# Mutational analysis of a minibinder against B1L550

The target is the protein with UniProt accession B1L550. Its binding site combines a helical face with a neighbouring strand and several loops, and the binder is a 94-residue miniprotein. All structures and outcomes described here are computed predictions, with no affinity measurements behind them.

Target sequence: MRLPEELLERARDIHSEAPSHRIKLDRVGSFGLKVPVEFKGFLLLAEADVWVSLPEGRRGVDLSRQVEAIYELSNPPKDPFSLCREAAISLLEKLNYADSSGVSIRFDAPLQDGESLKYYGVEISSIASDEIINKIRVEILGMTACPCTAELIRAYKSSEIAATHTQRSLGILEVSTKAEHPDPDKLASIIERAMSSPLRTYTKRPDEGGLVIRSLSNARLAEDVVREMIHLFLEEFGHLPEDTHILAAVRSMESVHMHDIYAERSFSLDEIRKEISSH

Starting binder sequence: GEIRVTVEFEKDGRRIRFLYVFTSPEKLEKILKEIERIIRLFGADRIRITVEASSEEEAERLADEFRELAERLGYDEIEVTREGNRFTVEAERE

Predicted complex (target, then binder):
Amino acid sequence: MRLPEELLERARDIHSEAPSHRIKLDRVGSFGLKVPVEFKGFLLLAEADVWVSLPEGRRGVDLSRQVEAIYELSNPPKDPFSLCREAAISLLEKLNYADSSGVSIRFDAPLQDGESLKYYGVEISSIASDEIINKIRVEILGMTACPCTAELIRAYKSSEIAATHTQRSLGILEVSTKAEHPDPDKLASIIERAMSSPLRTYTKRPDEGGLVIRSLSNARLAEDVVREMIHLFLEEFGHLPEDTHILAAVRSMESVHMHDIYAERSFSLDEIRKEISSH
Amino acid sequence: GEIRVTVEFEKDGRRIRFLYVFTSPEKLEKILKEIERIIRLFGADRIRITVEASSEEEAERLADEFRELAERLGYDEIEVTREGNRFTVEAERE
Repeated sequence: MRLPEELLERARDIHSEAPSHRIKLDRVGSFGLKVPVEFKGFLLLAEADVWVSLPEGRRGVDLSRQVEAIYELSNPPKDPFSLCREAAISLLEKLNYADSSGVSIRFDAPLQDGESLKYYGVEISSIASDEIINKIRVEILGMTACPCTAELIRAYKSSEIAATHTQRSLGILEVSTKAEHPDPDKLASIIERAMSSPLRTYTKRPDEGGLVIRSLSNARLAEDVVREMIHLFLEEFGHLPEDTHILAAVRSMESVHMHDIYAERSFSLDEIRKEISSH
Repeated sequence: GEIRVTVEFEKDGRRIRFLYVFTSPEKLEKILKEIERIIRLFGADRIRITVEASSEEEAERLADEFRELAERLGYDEIEVTREGNRFTVEAERE
């Protein structure tokens, strides 16, 4: 049912009124929107959040304009990074009373895995005001092997048994920068290379044996996985602005424990370079 | 080398600054298209694009690319200044 348009002349414009309590709001938005994106030739279903700031003198946000801003740009489906940055700008243009806008987009990114695919988690955001700040979080599973148990078993059984527990570990890299979003595949590669071994969608027994041997040969503490992630990140992305912020973390689902182990480091490029050069 | 592109665009007193940092020349075409789209979406009256290239030869070539971008955007006044590896394209419309 469509109501008569003549009612618009008689109804108050609630959104443009001043509120009873003149308090600014930092984020007023539409969250959980489903949007199509195109990534590396794949059509993917993504989930998006859009928001703007709301000044103290304005009662409400034109929420339909927020949704319009991202949906207009998502047809036809396009690269999620361009969509994210462009939608953040479009929000400021469409909702000119806002001091800032934000867009986040979440999707599972495909990676080639032999004749199959595997997926890793990506969340990106762009926040626009007098500048644009771009953030990307990548999460991918790998295999880790415990070096402490390996050493203990070596001491007990010299060279007859090469053994330790292995487990899935979730690697996390999060980057916040004034430059464009880093390539998510490069971030995922950094995480996988820091692990004891990558995980596969499936393997046959000879290949599965090889993955386990690789893990045992490359056993690493969770702490050292994080350190290796940082080292590799600096090699690949050291060119980003000095005030770029990074979080590197690992959550290891230890196979011999009822709980997980977690390691994390947050830093700016400026901070980490000074820390490394002091040694 | 490394190429840094700072884009400043302004409409009705609101100014936004955006930065690109890249080393691969393949990314240039994609970046130029994105810059053009963002400026059109915002409807900027004035732009200032500052580029720091990896060499003087690259800066000369890129200056032509960004001048053409400003022309495609339909700006009336386009000014390009270059000093060594760096150039600035300033443009505005009535």

In the starting model, the binder's first helix lies against target Leu73, Ser82, Arg85, Glu86 and Ile89. Its second strand forms backbone hydrogen bonds with target Asp130, Ile132 and Glu180. Each variant is built on, and compared with, the best design so far.

## F9I and R37Y

Binder Phe9, in the first strand, rests on target Ile89. Binder Arg37, in the first helix, forms a salt bridge with target Glu86 and lies near the like-charged Lys78. When F9I and R37Y are introduced, predicted affinity falls sharply, and the starting design is kept. The variant cannot be placed reliably on the target, so the loss of the salt bridge is only a possible cause.

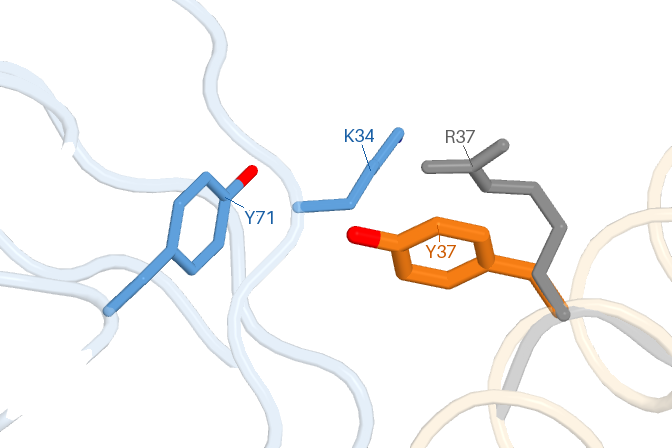
R37Y near target Lys34 and Tyr71, with the old binder overlaid on the new pose (old side chain gray, new orange, target residues blue). These views use one predicted model apiece and draw its polar contacts as dashes; the text goes by what most predictions agree on, which may be fewer bonds.

## F9I and V21I

The binder is altered by F9I again, now with V21I in the second strand, where Val21 contacts target Ala179 and His239 and hydrogen-bonds through its backbone to Glu180. Its modelled grip tightens, and this becomes the best design so far. Ile21 keeps those contacts and reaches target Pro241, while Ile9 leaves target Ile89. The extra methylene may improve packing, although neither mutation is tested alone.

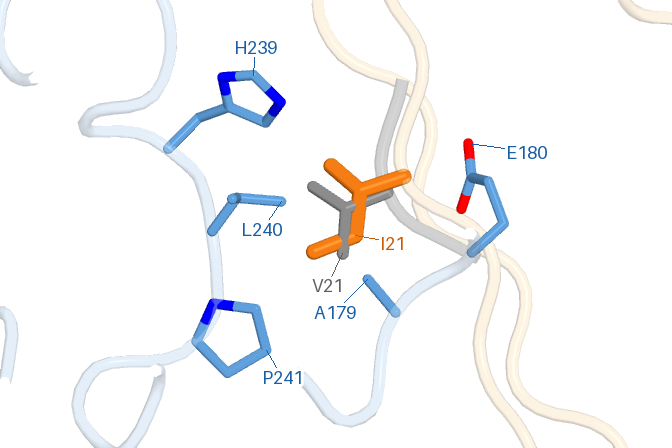
V21I beside target Ala179, Glu180, His239 and Pro241.

## T6V, I21V and T50V

Binder Thr6 and Thr50 are strand residues without lasting target contacts, whereas Ile21 touches target Ala179, His239 and Pro241. The T6V, I21V and T50V mutations largely spare predicted affinity and are not retained. Val21 loses target His239 and Pro241, perhaps offset by new packing elsewhere, such as binder Ile16 against target Leu92.

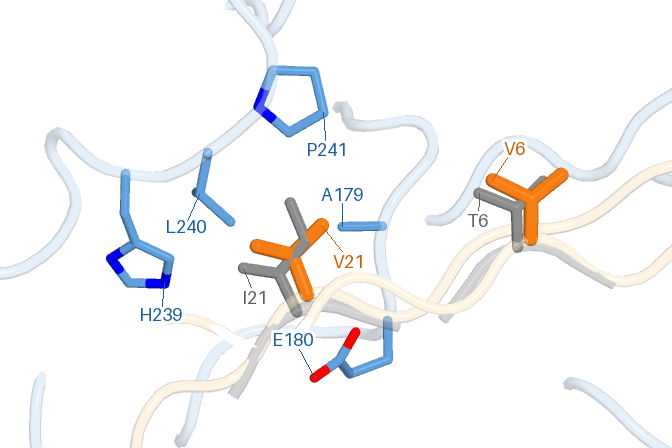
I21V and T6V, with target Ala179, Glu180, His239 and Pro241.

## I21V and F22V

I21V again shortens the side chain facing target Pro241, while F22V replaces a neighbour that only grazes target Glu180. According to the structural model, binding is essentially unaffected, and neither is kept. Val21 retains target His239 and Glu180, and Val22 makes no lasting contact. Binder Arg17 gains a salt bridge to target Glu131 as binder Lys30 loses its bridge to Asp79, changes that may cancel.

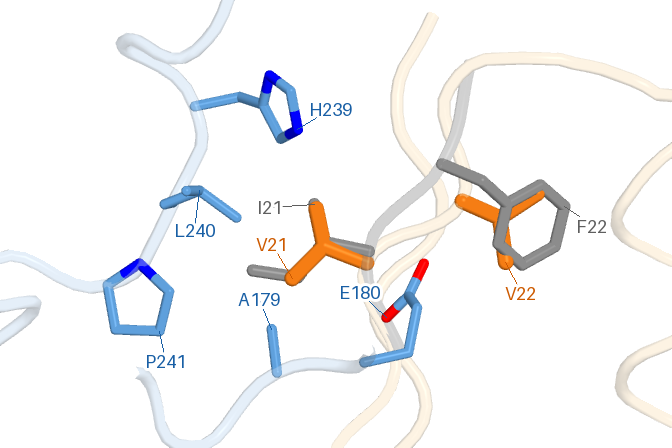
I21V and F22V, with target Ala179, Glu180, His239 and Pro241.

## I21V and P25R

Here I21V accompanies P25R, at a first-helix proline that does not engage the target. The computed outcome is flat, so the best design so far stands. Arg25 finds no steady partner, and Val21 gives up target Pro241, suggesting that this contact contributes little.

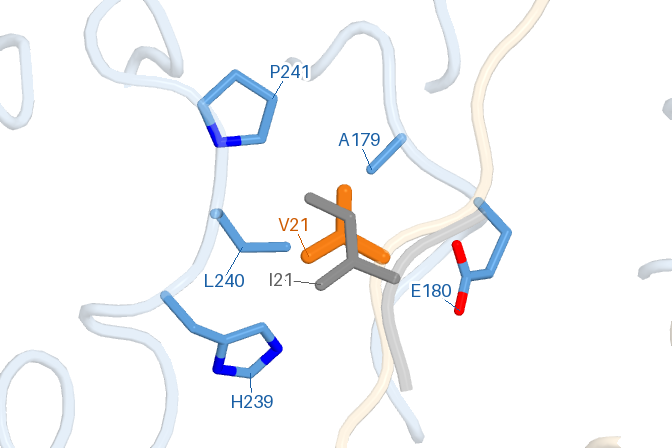
I21V beside target Ala179, Glu180, His239 and Pro241.

## L19M, I21V and E56P

Binder Leu19, in the second strand, touches target Ala179 and pairs with the Glu180 backbone, while binder Glu56, in the second helix, has no steady contact. When L19M and E56P are introduced with I21V, predicted affinity holds, and the variant is set aside. Met19 reaches target Lys178 and Pro241 but loses the backbone bond, possibly an even trade. Pro56 stays out of contact.

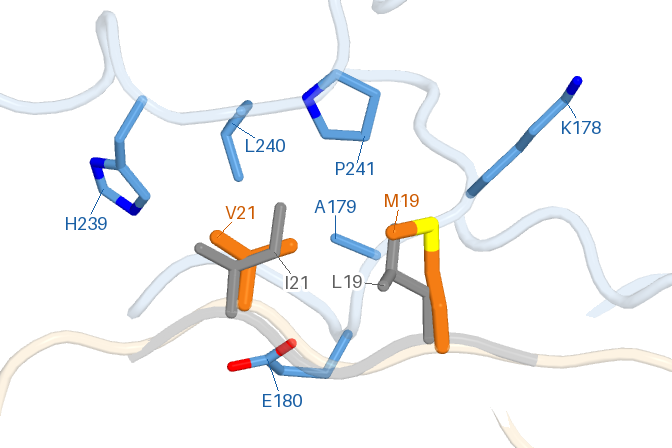
I21V and L19M, with target Lys178, Ala179, Glu180, His239 and Pro241.

## L19M and F42W

The binder is altered by L19M, beside target Ala179, and F42W, where the first helix meets target Ile89. Its predicted grip tightens, and both mutations are carried forward. Trp42 spans target Ile89, Leu92 and Glu93, while Met19 adds target Lys178 and keeps Ala179 and the Glu180 backbone bond. The larger indole ring plausibly buries more of the helical face, but its share of the gain is not isolated.

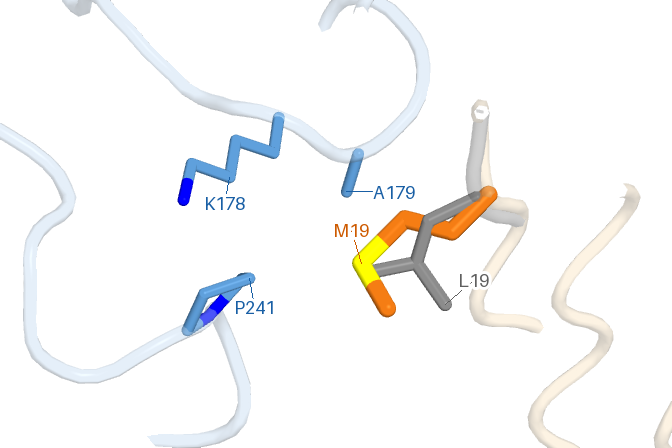
L19M beside target Lys178, Ala179 and Pro241.

## K11R, I31Y and D45T

Binder Lys11, in the first strand, forms a salt bridge with target Glu93. Binder Ile31 (first helix) and Asp45 (third strand) have no steady partners on the target. The K11R, I31Y and D45T mutations severely compromise predicted affinity and are discarded. No dependable bound arrangement emerges, so contacts cannot explain the loss.

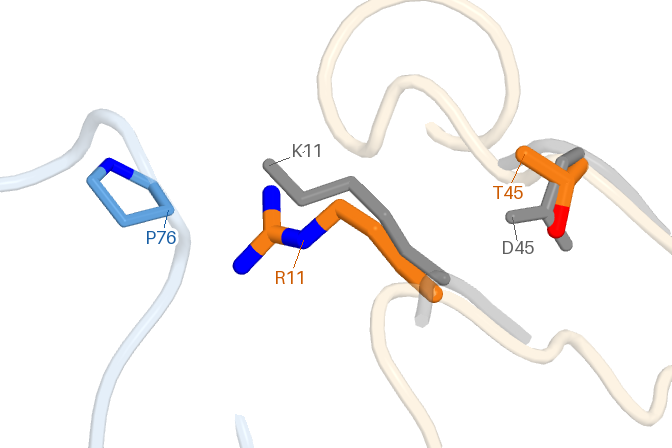
K11R and D45T, with target Pro76 and the old binder overlaid on the new pose.

## K11R, I21V and E65K

K11R, opposite target Glu93, is now combined with I21V and with E65K, at a non-contacting position in the second helix. According to the model, binding is about the same, and none is adopted. Arg11 preserves the salt bridge, suggesting that either positive side chain serves. Val21 releases target Pro241, and Lys65 finds no partner.

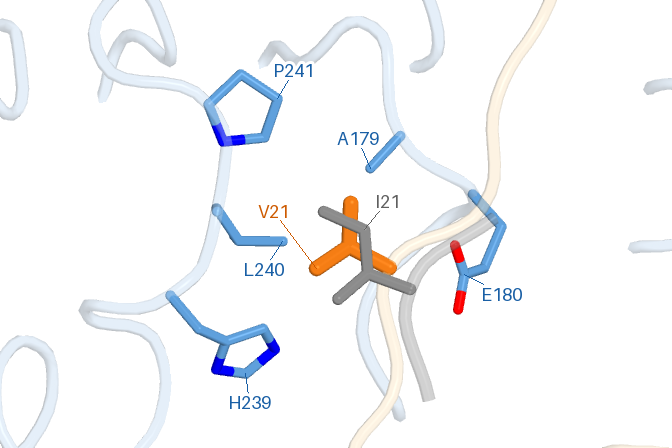
I21V with target Ala179, Glu180, His239 and Pro241.

## K11R, I21V, I31Y, W42F and E65K

This variant repeats K11R, I21V and E65K, adding I31Y and W42F, which removes the indole covering target Ile89, Leu92 and Glu93. The computed outcome is negative for binding, and the variant is dropped. Tyr31 reaches target Glu180, but Phe42 touches only Ile89. Binder Met19 loses its backbone bond, and binder Lys30 approaches the like-charged target Arg85; these changes may add up. Since Arg11 and Tyr31 coexist here in a defined complex, D45T becomes a suspect in the earlier severe loss.

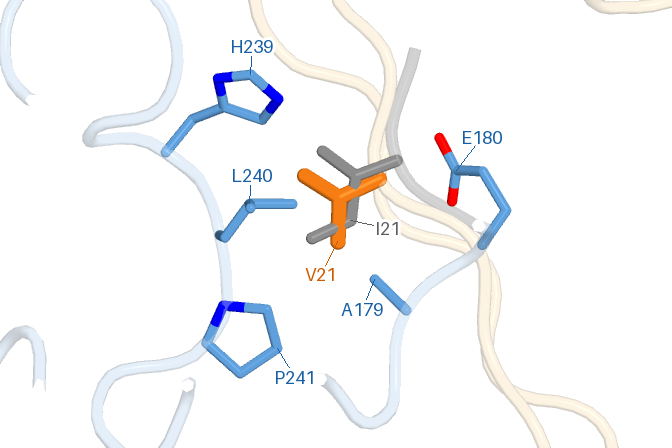
I21V near target Ala179, Glu180, His239 and Pro241.

## V5I, I21V, I31Y and W42F

Binder Val5 lies in the first strand, without steady target contact. When V5I is introduced with I21V, I31Y and W42F, predicted affinity holds, and the best design so far is unchanged. Ile5 remains out of contact, Tyr31 meets target Glu180, and Phe42 again covers only target Ile89. Binder Lys30 still approaches target Arg85, so neither that repulsion nor the smaller ring seems sufficient to explain the preceding loss.

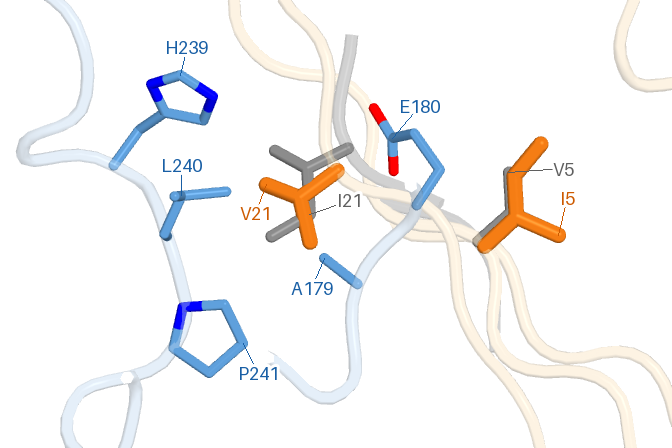
I21V and V5I, with target Ala179, Glu180, His239 and Pro241.

## I21V, F22I, S24D and I31Y

The binder is altered by I21V, F22I, the loop mutation S24D, and I31Y. Of the old residues, only Ile21 steadily contacts the target. The modelled grip tightens slightly, making this the best design so far. Tyr31 lies against target Glu180, which Ile22 just brushes, while Asp24 has no partner. Binder Thr23 joins Val21 on target His239. This packing may narrowly outweigh binder Met19's loss of target Ala179 and the Glu180 backbone bond, but no single mutation can be credited.

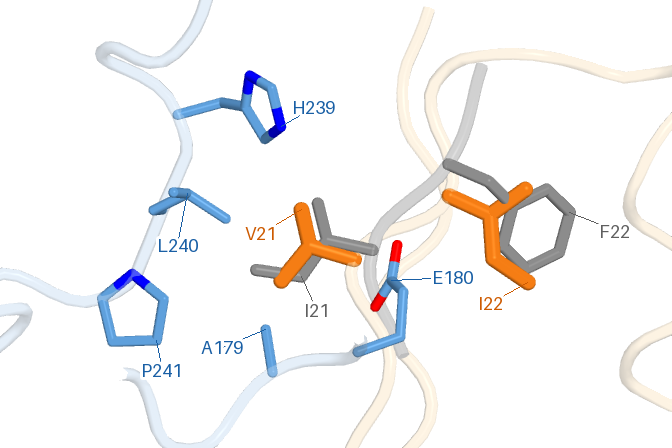
I21V and F22I, with target Ala179, Glu180, His239 and Pro241.

## M19Q and R37Y

Binder Met19 now rests on target Lys178 and Pro241, and binder Arg37 still pairs with target Glu86. The M19Q and R37Y mutations compromise predicted affinity and are rejected. Gln19 restores the backbone bond to target Glu180 but loses Pro241. Tyr37 contacts target Leu73 and Glu86 but cannot form a salt bridge. Both variants containing R37Y fare worse, suggesting that the charge matters, although the polar glutamine may also contribute.

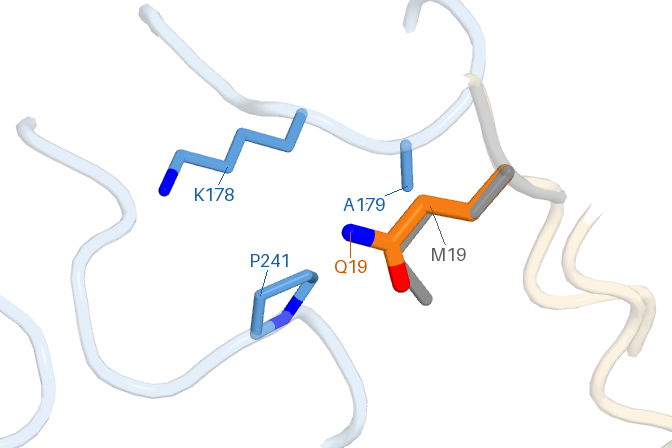
M19Q beside target Lys178, Ala179 and Pro241.

## E2S

E2S replaces a glutamate near the binder's amino terminus that only skims target His239. According to the model, binding is essentially unaffected, and the mutation is not kept. Ser2 makes no lasting contact, consistent with a peripheral position.

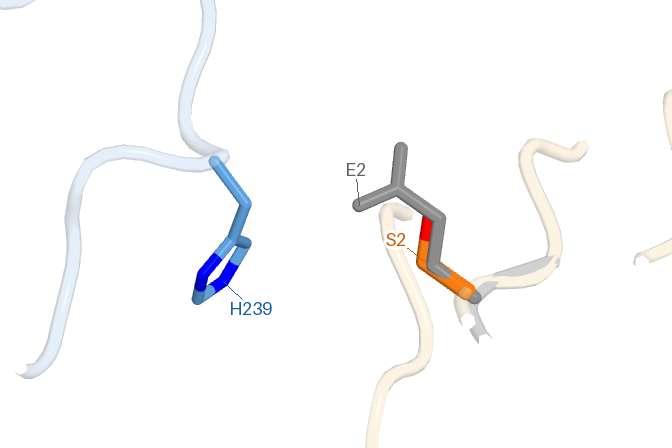
E2S near target His239.

## What the predictions favor

The best design overall comes from the I21V, F22I, S24D and I31Y variant and is predicted to bind far better than the start. It carries F9I, L19M, F22I, S24D, I31Y and F42W, with position 21 restored to valine.

Final binder sequence: GEIRVTVEIEKDGRRIRFMYVITDPEKLEKYLKEIERIIRLWGADRIRITVEASSEEEAERLADEFRELAERLGYDEIEVTREGNRFTVEAERE

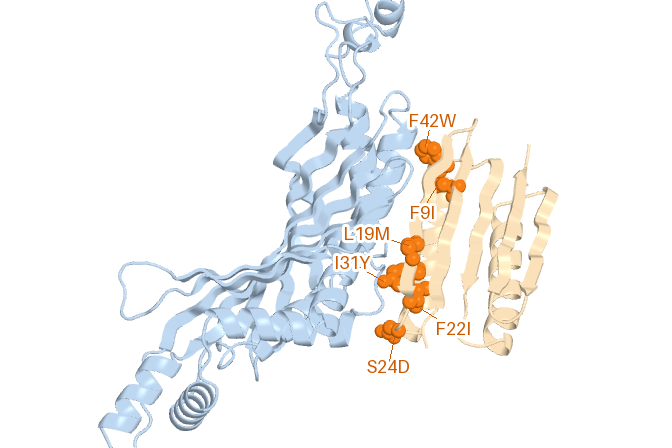
The final complex, with the target pale blue, the binder pale orange and side chains that differ from the start as orange spheres.

The predictions favor a binder strand anchored by backbone hydrogen bonds, from Arg17 to target Asp130 and Ile132 and from Val21 to target Glu180. Nonpolar side chains suit positions 16, 18, 19 and 21, with methionine at 19 reaching target Lys178 and Pro241, and either valine or isoleucine serving at 21. Binder Arg14, never varied, hydrogen-bonds to the backbone of target Asn96, Ala98 and Asp99.

On the binder helix, the models favor hydrophobic residues at 38, 41 and 42 over target Leu73, Ile89 and Leu92. Tryptophan at 42 and tyrosine at 31, against target Glu180, both accompany predicted gains, though only in combination with other mutations. Complementary charges surround this patch: lysine or arginine at binder position 11 for target Glu93, Arg37 for target Glu86, and the unvaried Glu34, Lys27 and Lys30 for target Arg85, Asp183 and Asp79, respectively. The predictions argue against tyrosine at 37 and, less firmly, against glutamine at 19 and threonine at 45.